The starting design was an antibody Fv set against a largely helical surface of a WXG100 family type VII secretion target from Promicromonosporaceae.

Target: MTGDMLGLDIEAVREMANVLRQQAEEVRSTVQDITAQLGETEWMGPDADQFEEEWTNTHASKLNEIAAALENFAGTAEANAAEQEGTSSSL

Starting design: VH: EVQLVQSGAEVKKPGSSVKVSCKASGGSIVSHAVSWVRQAPGQGLEWMGGIQANLGLLNYAQKFQGRVTITADESTSTAYMELSSLRSEDTAVYYCARPVVTGGELRESWGQGTLVTVSS VL: NFMLTQPHSVSESPGKTVTISCTRSSGSIEDHYIYWYQQRPGSAPTTVIYRDDKRPSGVPDRFSGSIDSSSNSASLTISGLKTEDEADYYCQSGTDKYLGRVFGGGTKLTVL

Predicted starting complex, target first:
């Protein structure tokens, strides 16, 4: 750690963690909404088949991985904020 | 490369059930569509059903509706197919298959097959 | 809700061309992509054509797929036949059900 990392803005880090969790929920909701729409839409032909295959086997999975990464970042940020808060309280 | 390894051959009596496993390595079992396909001796390929667990998608062929149950377990990277009320005509090799997408090309990885023999 | 009908068997001499048909019983062949699989005895199927007419890497360019909407059918054509092409061949279509698949009855190709 360098002197440039003196002090952690606990409030800002916790707000970032909250935003990350909210965005992860939005990504997962988007995945669910698109999946439902594909199942309900009478869209036929090669282009429809290609999108459904790519959605089912690639795109949905990648979006869910991004949501999981956002949740992990939020967890890390909250853990760092909690550690800093404990250290500052000892003063 | 995704590899699918299935459970070993089974000999079952009529009226019983069989549960075949399909374990993925080098890739996920819950993030892709997984198909179960069987092939009776000397016969063609017959789709039984499929699952995409992360999307909550599950469908069965009408012929097997009510007798087949397909599940997947992320923690063990394993898909399962259970067929109940077995009859002699259920004697077949049972395959699992999962797509492999590489550079825009679409192929499938197939398990080695599981022979299920139903006899008295 | 539909079937794919293939000839039970076809045969042809090495170096010649064979075409295996795959006819859809109801609805349009254009509603879903057609895939073709090769299966040798004792082995799992492998993909030789995906999305109607495309070859994965490693499949020889003498394999080709086509769609004929007027006959409601797909075809697998193998030119320059080799004895190693002797296998069972299956067409497969998606369905209106998510994840749904329909296989043709299969065609045994014999190379004389």
């Amino acid at each position: 750690m360098t002197g440039d990392m003196l002090g952690l803005d606990i409030e800002a880090v916790r707000e970032m963690a909250n935003v990350l969790r909210q965005q992860a929920e939005e990504v997962r909701s988007t995945v669910q909404d698109i999946t439902a729409q594909l199942g309900e839409t009478e869209w036929m032909g090669p282009d429809a088949d290609q999108f459904e295959e790519e959605w089912t086997n690639t795109h949905a999975s990648k979006l869910n991985e991004i949501a999981a990464a956002l949740e992990n970042f939020a967890g890390t940020a909250e853990a760092n904020a909690a550690e800093q808060e404990g250290t500052s309280s000892s003063l | 490369e995704v590899q699918l390894v299935q459970s070993g051959a089974e000999v079952k009596k009529p009226g019983s059930s069989v549960k075949v496993s399909c374990k993925a390595s080098g890739g996920s079992i819950v993030s892709h569509a997984v198909s179960w396909v069987r092939q009776a001796p000397g016969q063609g390929l017959e789709w039984m059903g499929g699952i995409q667990a992360n999307l909550g998608l599950l469908n069965y062929a009408q012929k097997f509706q009510g007798r087949v149950t397909i599940t997947a377990d992320e923690s063990t990277s394993t898909a399962y197919m259970e067929l109940s009320s077995l009859r002699s005509e259920d004697t077949a090799v049972y395959y699992c298959a999962r797509p492999v997408v590489t550079g825009g090309e679409l192929r499938e990885s197939w398990g080695q097959g599981t022979l299920v023999t139903v006899s008295s | 809700n539909f079937m794919l009908t293939q000839p039970h068997s076809v045969s042809e001499s090495p170096g010649k061309t064979v075409t295996i048909s795959c006819t859809r019983s109801s609805g349009s062949i254009e509603d879903h992509y057609i895939y073709w699989y090769q299966q040798r005895p004792g082995s799992a199927p492998t993909t030789v054509i995906y999305r109607d007419d495309k070859r994965p890497s490693g499949v020889p360019d003498r394999f080709s797929g086509s769609i004929d909407s007027s006959s409601n059918s797909a075809s697998l054509t193998i030119s320059g036949l080799k004895t190693e092409d002797e296998a069972d061949y299956y067409c497969q279509s998606g369905t209106d059900k998510y994840l749904g698949r329909v296989f043709g009855g299969g065609t045994k190709l014999t190379v004389l």

H: and L: mark the binder's heavy and light chains, target residues have no prefix, and numbering is sequential along each chain. All structures and outcomes here were computed, not measured, and real binding may differ.

The heavy chain sat around Thr56 and Asn57. The light chain covered the loop at Met44 and Gly45 and an acidic helical stretch bearing Asp49, Glu52 and Glu53. Each trial made one or two replacements in the template, meaning the best design so far, and was judged against it.

## Trial 1: H:P99Y and L:Y35H

Together, H:P99Y and L:Y35H were predicted to disfavor complex formation. H:Pro99 in CDR-H3 had rested against Asn57, and L:Tyr35 in CDR-L1 had hydrogen-bonded to Glu53. The variant could not be placed reliably, and neither replacement could be blamed alone.

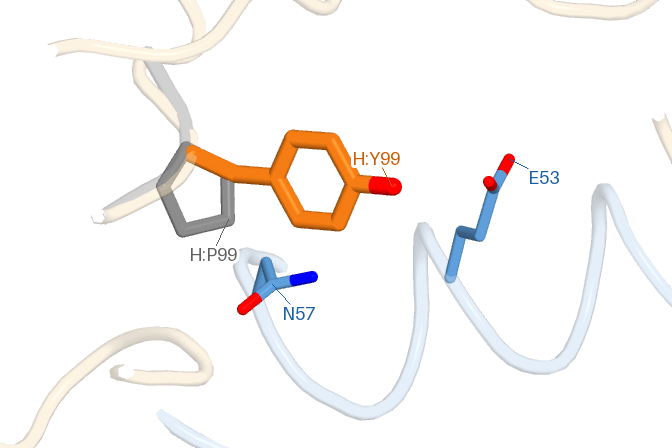
H:P99Y laid onto the template's pose near Glu53 and Asn57, with the old side chain gray, the new one orange and target residues blue. Throughout, dashed lines are the polar contacts of just the one model drawn; the description keeps to bonds found in a majority of the models.

## Trial 2: L:H32R

The call for L:H32R was that predicted binding went down. L:His32 in CDR-L1 had lain against Asp49 and hydrogen-bonded to it. Arginine might seem a natural partner for aspartate, but the variant's placement was too uncertain to explain the loss.

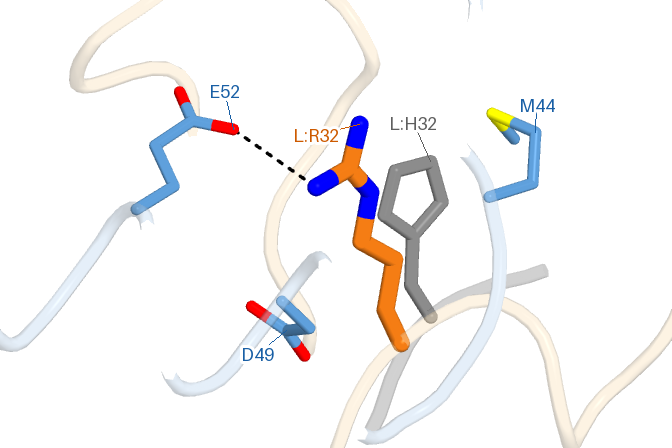
L:H32R beside Met44, Asp49 and Glu52.

## Trial 3: L:G94K

By the model's reckoning, the L:G94K variant was a stronger binder than the template. L:Gly94 in CDR-L3 had made no consistent contact, whereas lysine lay along Asp49 and formed a salt bridge with Glu52. A long, positive side chain probably suited this acidic patch. The variant became the template.

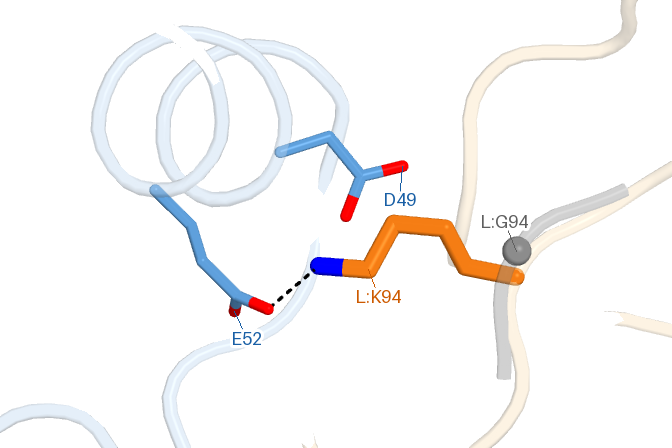
L:G94K with Asp49 and Glu52.

## Trial 4: L:Y98N

L:Y98N likely disfavored complex formation, according to the prediction. L:Tyr98 in CDR-L3 had covered Leu38, Gly39, Glu52 and Thr56, hydrogen-bonding to the last. Asparagine only grazed Gly39 and Glu52, suggesting that it was too small to fill the space.

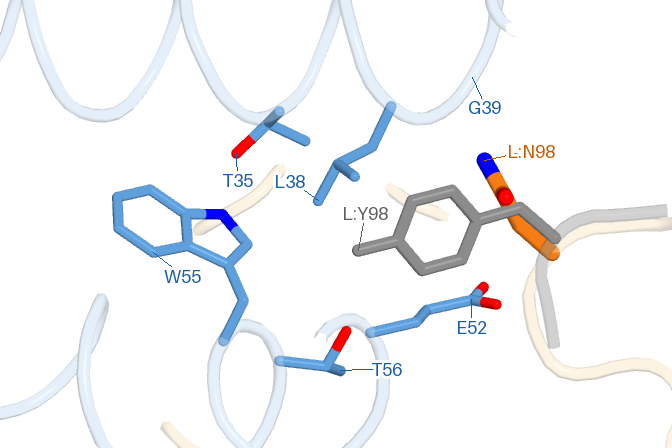
L:Y98N among Leu38, Gly39, Glu52 and Thr56.

## Trial 5: H:L106V and L:Y35K

For H:L106V with L:Y35K, predicted binding was flat. Valine in CDR-H3 settled against Glu53, which leucine had only brushed, while lysine lost the faint contact L:Tyr35 had with that residue. The effects may have been small or may have cancelled, and the template stayed.

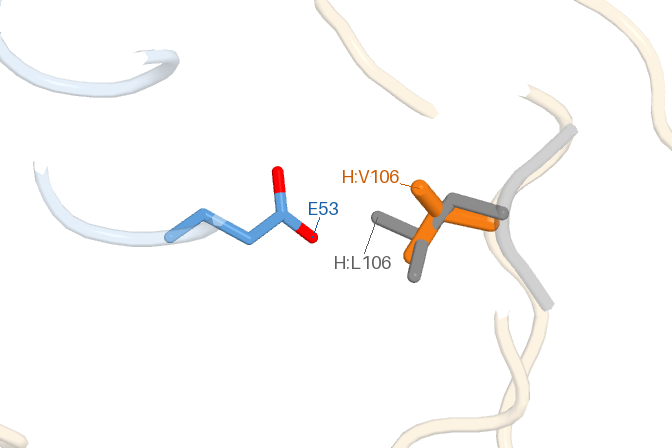
H:L106V next to Glu53.

## Trial 6: L:K94T

The model rated the L:K94T variant a far weaker binder than the template. Lysine had supplied contact with Asp49 and the salt bridge to Glu52, and with threonine no dependable pose emerged. A short, neutral side chain presumably lacked both the reach and the charge.

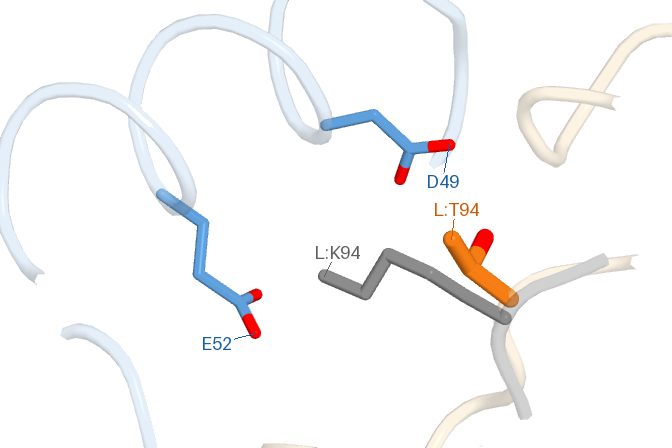
L:K94T laid onto the template's pose near Asp49 and Glu52.

## Trial 7: H:L57V and L:Y33F

H:L57V with L:Y33F was predicted to favor complex formation. Valine in CDR-H2 only skimmed Thr35, where leucine had sat closely. Phenylalanine in CDR-L1 kept the packing against Pro46, Asp49 and Gln50 and the backbone hydrogen bond to Asp49, but gave up tyrosine's hydrogen bond to Gln50. Elsewhere, H:Leu55 drew away from Thr56, and L:Tyr98 from Gly39.

These losses did not explain the gain, and neither replacement could be credited alone. Both were carried forward.

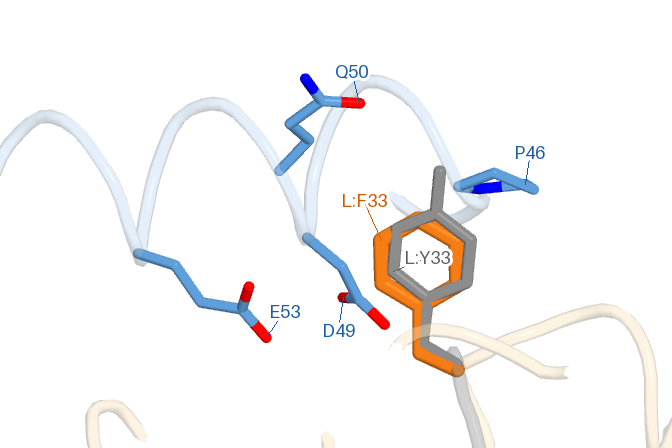
L:Y33F with Pro46, Asp49, Gln50 and Glu53.

## Trial 8: L:Y98A

The computed call for L:Y98A was that binding fell. Tyrosine had met Leu38, Glu52 and Thr56, with a hydrogen bond to Thr56, while alanine kept just a glancing contact with Glu52. As with asparagine, lost bulk was the likely cause.

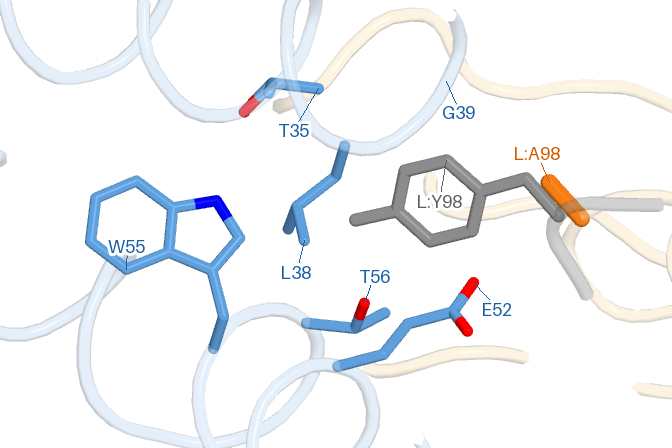
L:Y98A among Leu38, Glu52, Trp55 and Thr56.

## Trial 9: H:N54E

As modelled, the H:N54E variant bound more strongly than the template. H:Asn54 in CDR-H2 had scarcely reached Gln32. Glutamate instead lay against Ser61 and Asn64 and hydrogen-bonded to both, probably because its extra length brought good acceptors within range of these polar helix residues. This variant became the template.

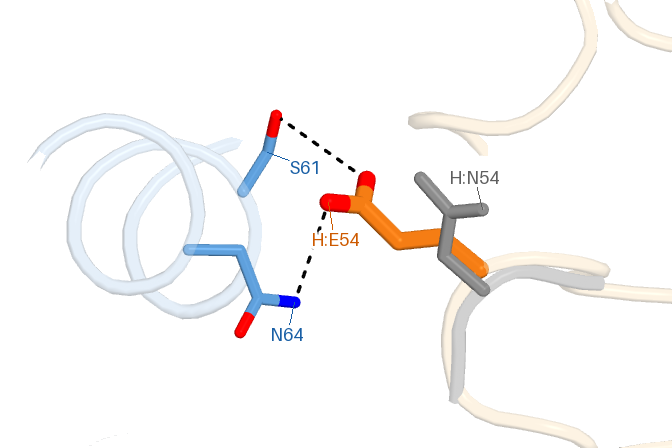
H:N54E with Ser61 and Asn64.

## Trial 10: L:D96K

L:D96K likely left complex formation unaffected in the model. Aspartate in CDR-L3 had brushed Met44, and lysine formed a salt bridge with Glu42. Charge pairs at an interface's edge often add little because water competes for them, which may have applied here. The replacement was not kept.

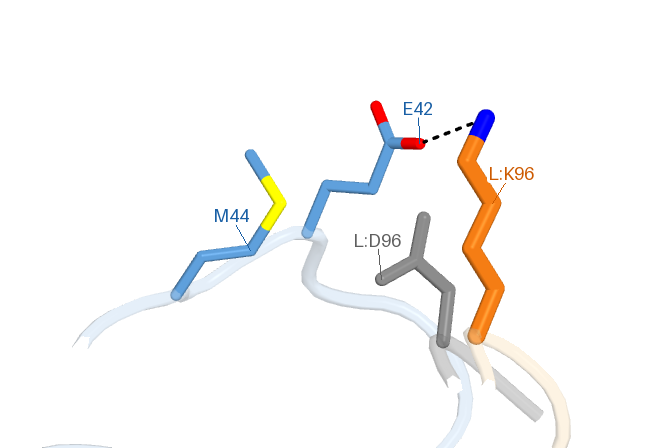
L:D96K near Glu42 and Met44.

## Trial 11: H:L106M

For H:L106M, the prediction was that binding held level. Methionine fitted against Glu53 more closely than leucine had, but nonpolar contact with a charged residue apparently offered little. The template kept leucine.

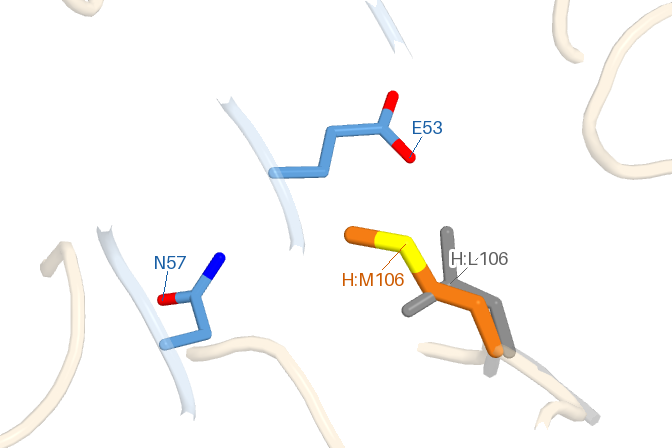
H:L106M near Glu53 and Asn57.

## Trial 12: L:H32R

By the model's estimate, the L:H32R variant was as good a binder as the current template. Arginine traded histidine's hydrogen bond and packing at Asp49 for a salt bridge, and was not adopted. The same replacement had hurt in trial 2, so the changes accepted since may have made the interface more tolerant.

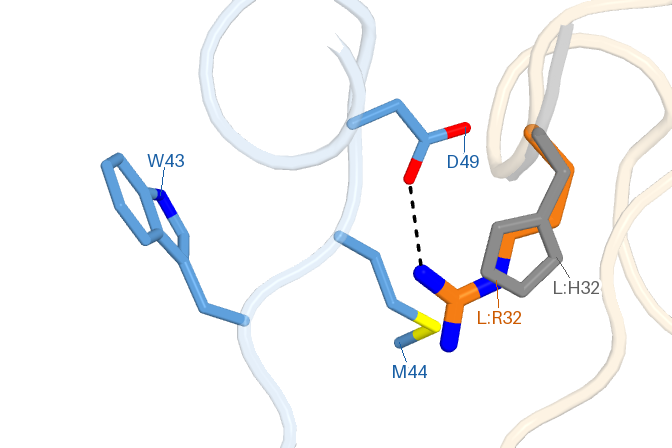
L:H32R beside Trp43, Met44 and Asp49.

## Trial 13: H:T102S and L:Y98L

H:T102S with L:Y98L was expected to leave complex formation unaffected. Neither threonine nor serine in CDR-H3 held a lasting contact. Leucine lost tyrosine's hold on Thr56 but lay against Leu38, Gly39 and Glu52. Meanwhile H:Leu55 and L:Leu99 closed onto Thr56, and the L:Leu99 backbone hydrogen-bonded to Glu52. Hydrophobic bulk and these neighbors seemingly compensated, but neither replacement was kept.

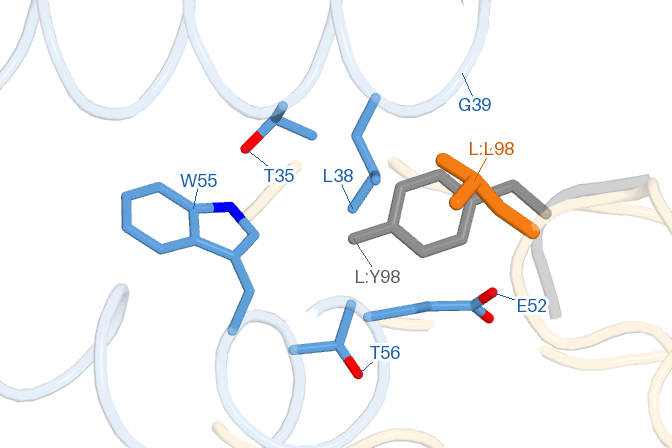
L:Y98L among Leu38, Gly39, Glu52 and Thr56.

## Trial 14: H:A33I

The call for H:A33I was no change in predicted binding. Isoleucine in CDR-H1 preserved alanine's backbone hydrogen bond to Asn57 and added packing against Thr56 and Asn57, while H:Leu55 also met Thr56. The extra contact brought no clear benefit, so alanine stayed.

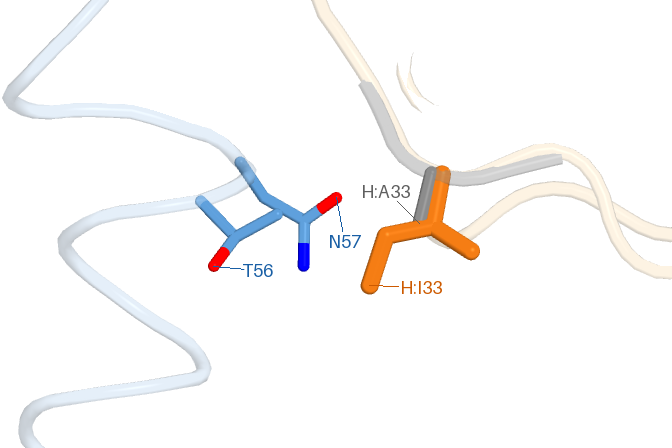
H:A33I with Thr56 and Asn57.

## Trial 15: L:F33L

The model judged the L:F33L variant to bind as well as the template. Leucine reproduced phenylalanine's contacts with Pro46, Asp49 and Gln50, including the backbone hydrogen bond, and H:Leu106 settled against Glu53. An aromatic ring thus seemed dispensable, although phenylalanine was retained.

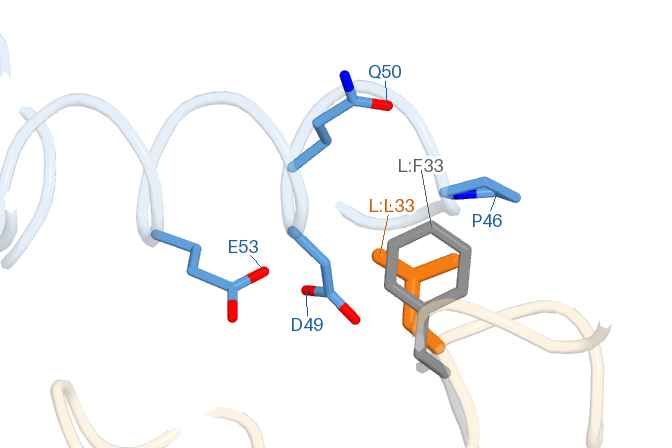
L:F33L with Pro46, Asp49, Gln50 and Glu53.

## Trial 16: H:L106Y and L:K94R

H:L106Y with L:K94R likely made no difference to modelled complex formation. Tyrosine made fuller contact with Glu53 than leucine had. Arginine kept the salt bridge to Glu52, but not the Asp49 contact or the Glu53 bridge that lysine made in this template. Pairing with Glu52 may have been what mattered most. The template stood.

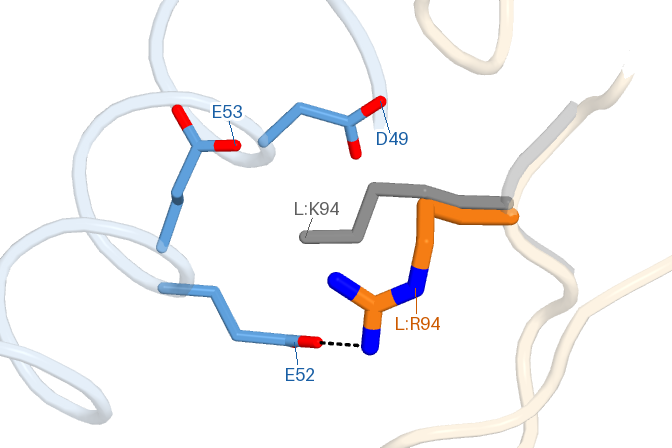
L:K94R with Asp49, Glu52 and Glu53.

## Trial 17: H:E54A and L:F33Y

For H:E54A with L:F33Y, predicted binding was down. Alanine lost the hydrogen bonds to Ser61 and Asn64 and merely grazed Gln32. Tyrosine regained its hydrogen bond to Gln50 but no longer pressed against Asp49. The result agreed with trial 9 on the value of glutamate, though the two effects could not be separated.

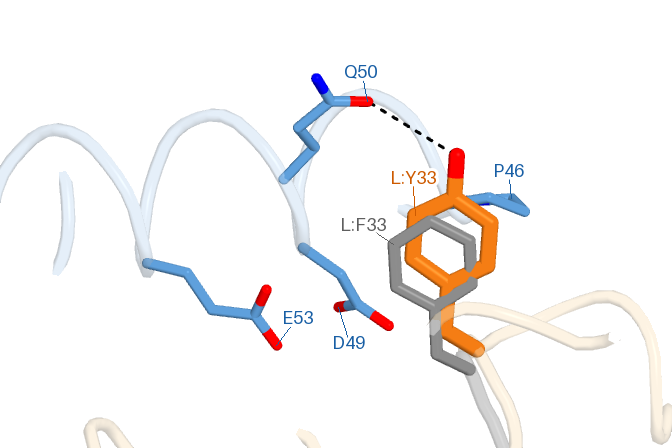
L:F33Y with Pro46, Asp49, Gln50 and Glu53.

## Trial 18: L:R51G and L:Y98K

By the model's reckoning, the variant with L:R51G and L:Y98K was a far weaker binder than the template. Glycine in CDR-L2 lost arginine's contact with Gln50 and salt bridge to Glu53. Lysine left Glu52 and Thr56 for Gly39 and a hydrogen bond to the Thr35 backbone. Either loss, or both, could have driven the drop.

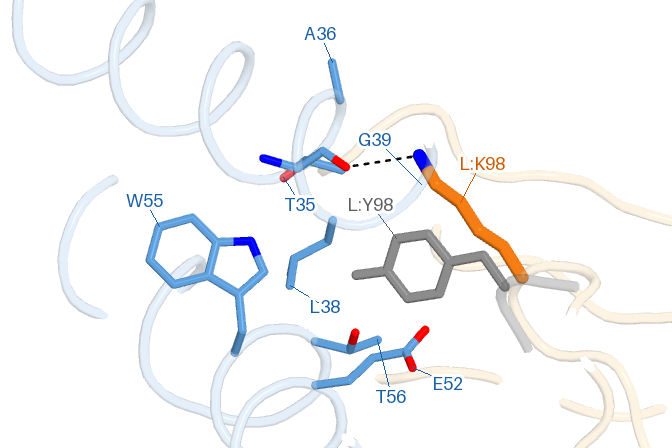
L:Y98K among Thr35, Gly39, Glu52 and Thr56.

## The final design and the target's preferences

The best design came from trial 9. It carried H:N54E, H:L57V, L:Y33F and L:G94K, had a confidently modelled interface, and was predicted to bind far better than the start.

Final design: VH: EVQLVQSGAEVKKPGSSVKVSCKASGGSIVSHAVSWVRQAPGQGLEWMGGIQAELGVLNYAQKFQGRVTITADESTSTAYMELSSLRSEDTAVYYCARPVVTGGELRESWGQGTLVTVSS VL: NFMLTQPHSVSESPGKTVTISCTRSSGSIEDHFIYWYQQRPGSAPTTVIYRDDKRPSGVPDRFSGSIDSSSNSASLTISGLKTEDEADYYCQSKTDKYLGRVFGGGTKLTVL

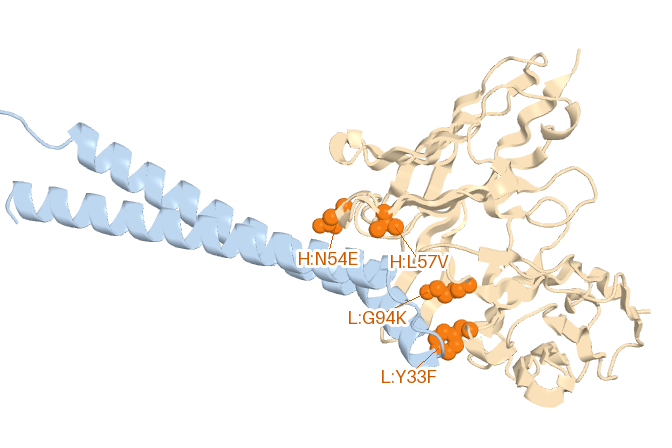
The whole final complex, with the target pale blue, the binder pale orange and side chains that differ from the start as orange spheres.

The predictions favored long, positive side chains facing the acidic helix, with L:Lys94 at Glu52 and probably L:Arg51 at Glu53. They also favored glutamate at H:54 to reach Ser61 and Asn64, a bulky, largely hydrophobic residue at L:98, and phenylalanine or leucine at L:33 over Pro46. Around these, L:His32 held Asp49, while H:His32, H:Ala33, H:Gln52 and H:Pro99 held the patch at Thr56 and Asn57.

Extra packing at H:33 or H:106 and a salt bridge from L:96 earned no clear predicted gain. The choices to avoid were short, neutral residues at L:94, small ones at L:98 and, on the evidence of paired replacements only, alanine at H:54 or glycine at L:51.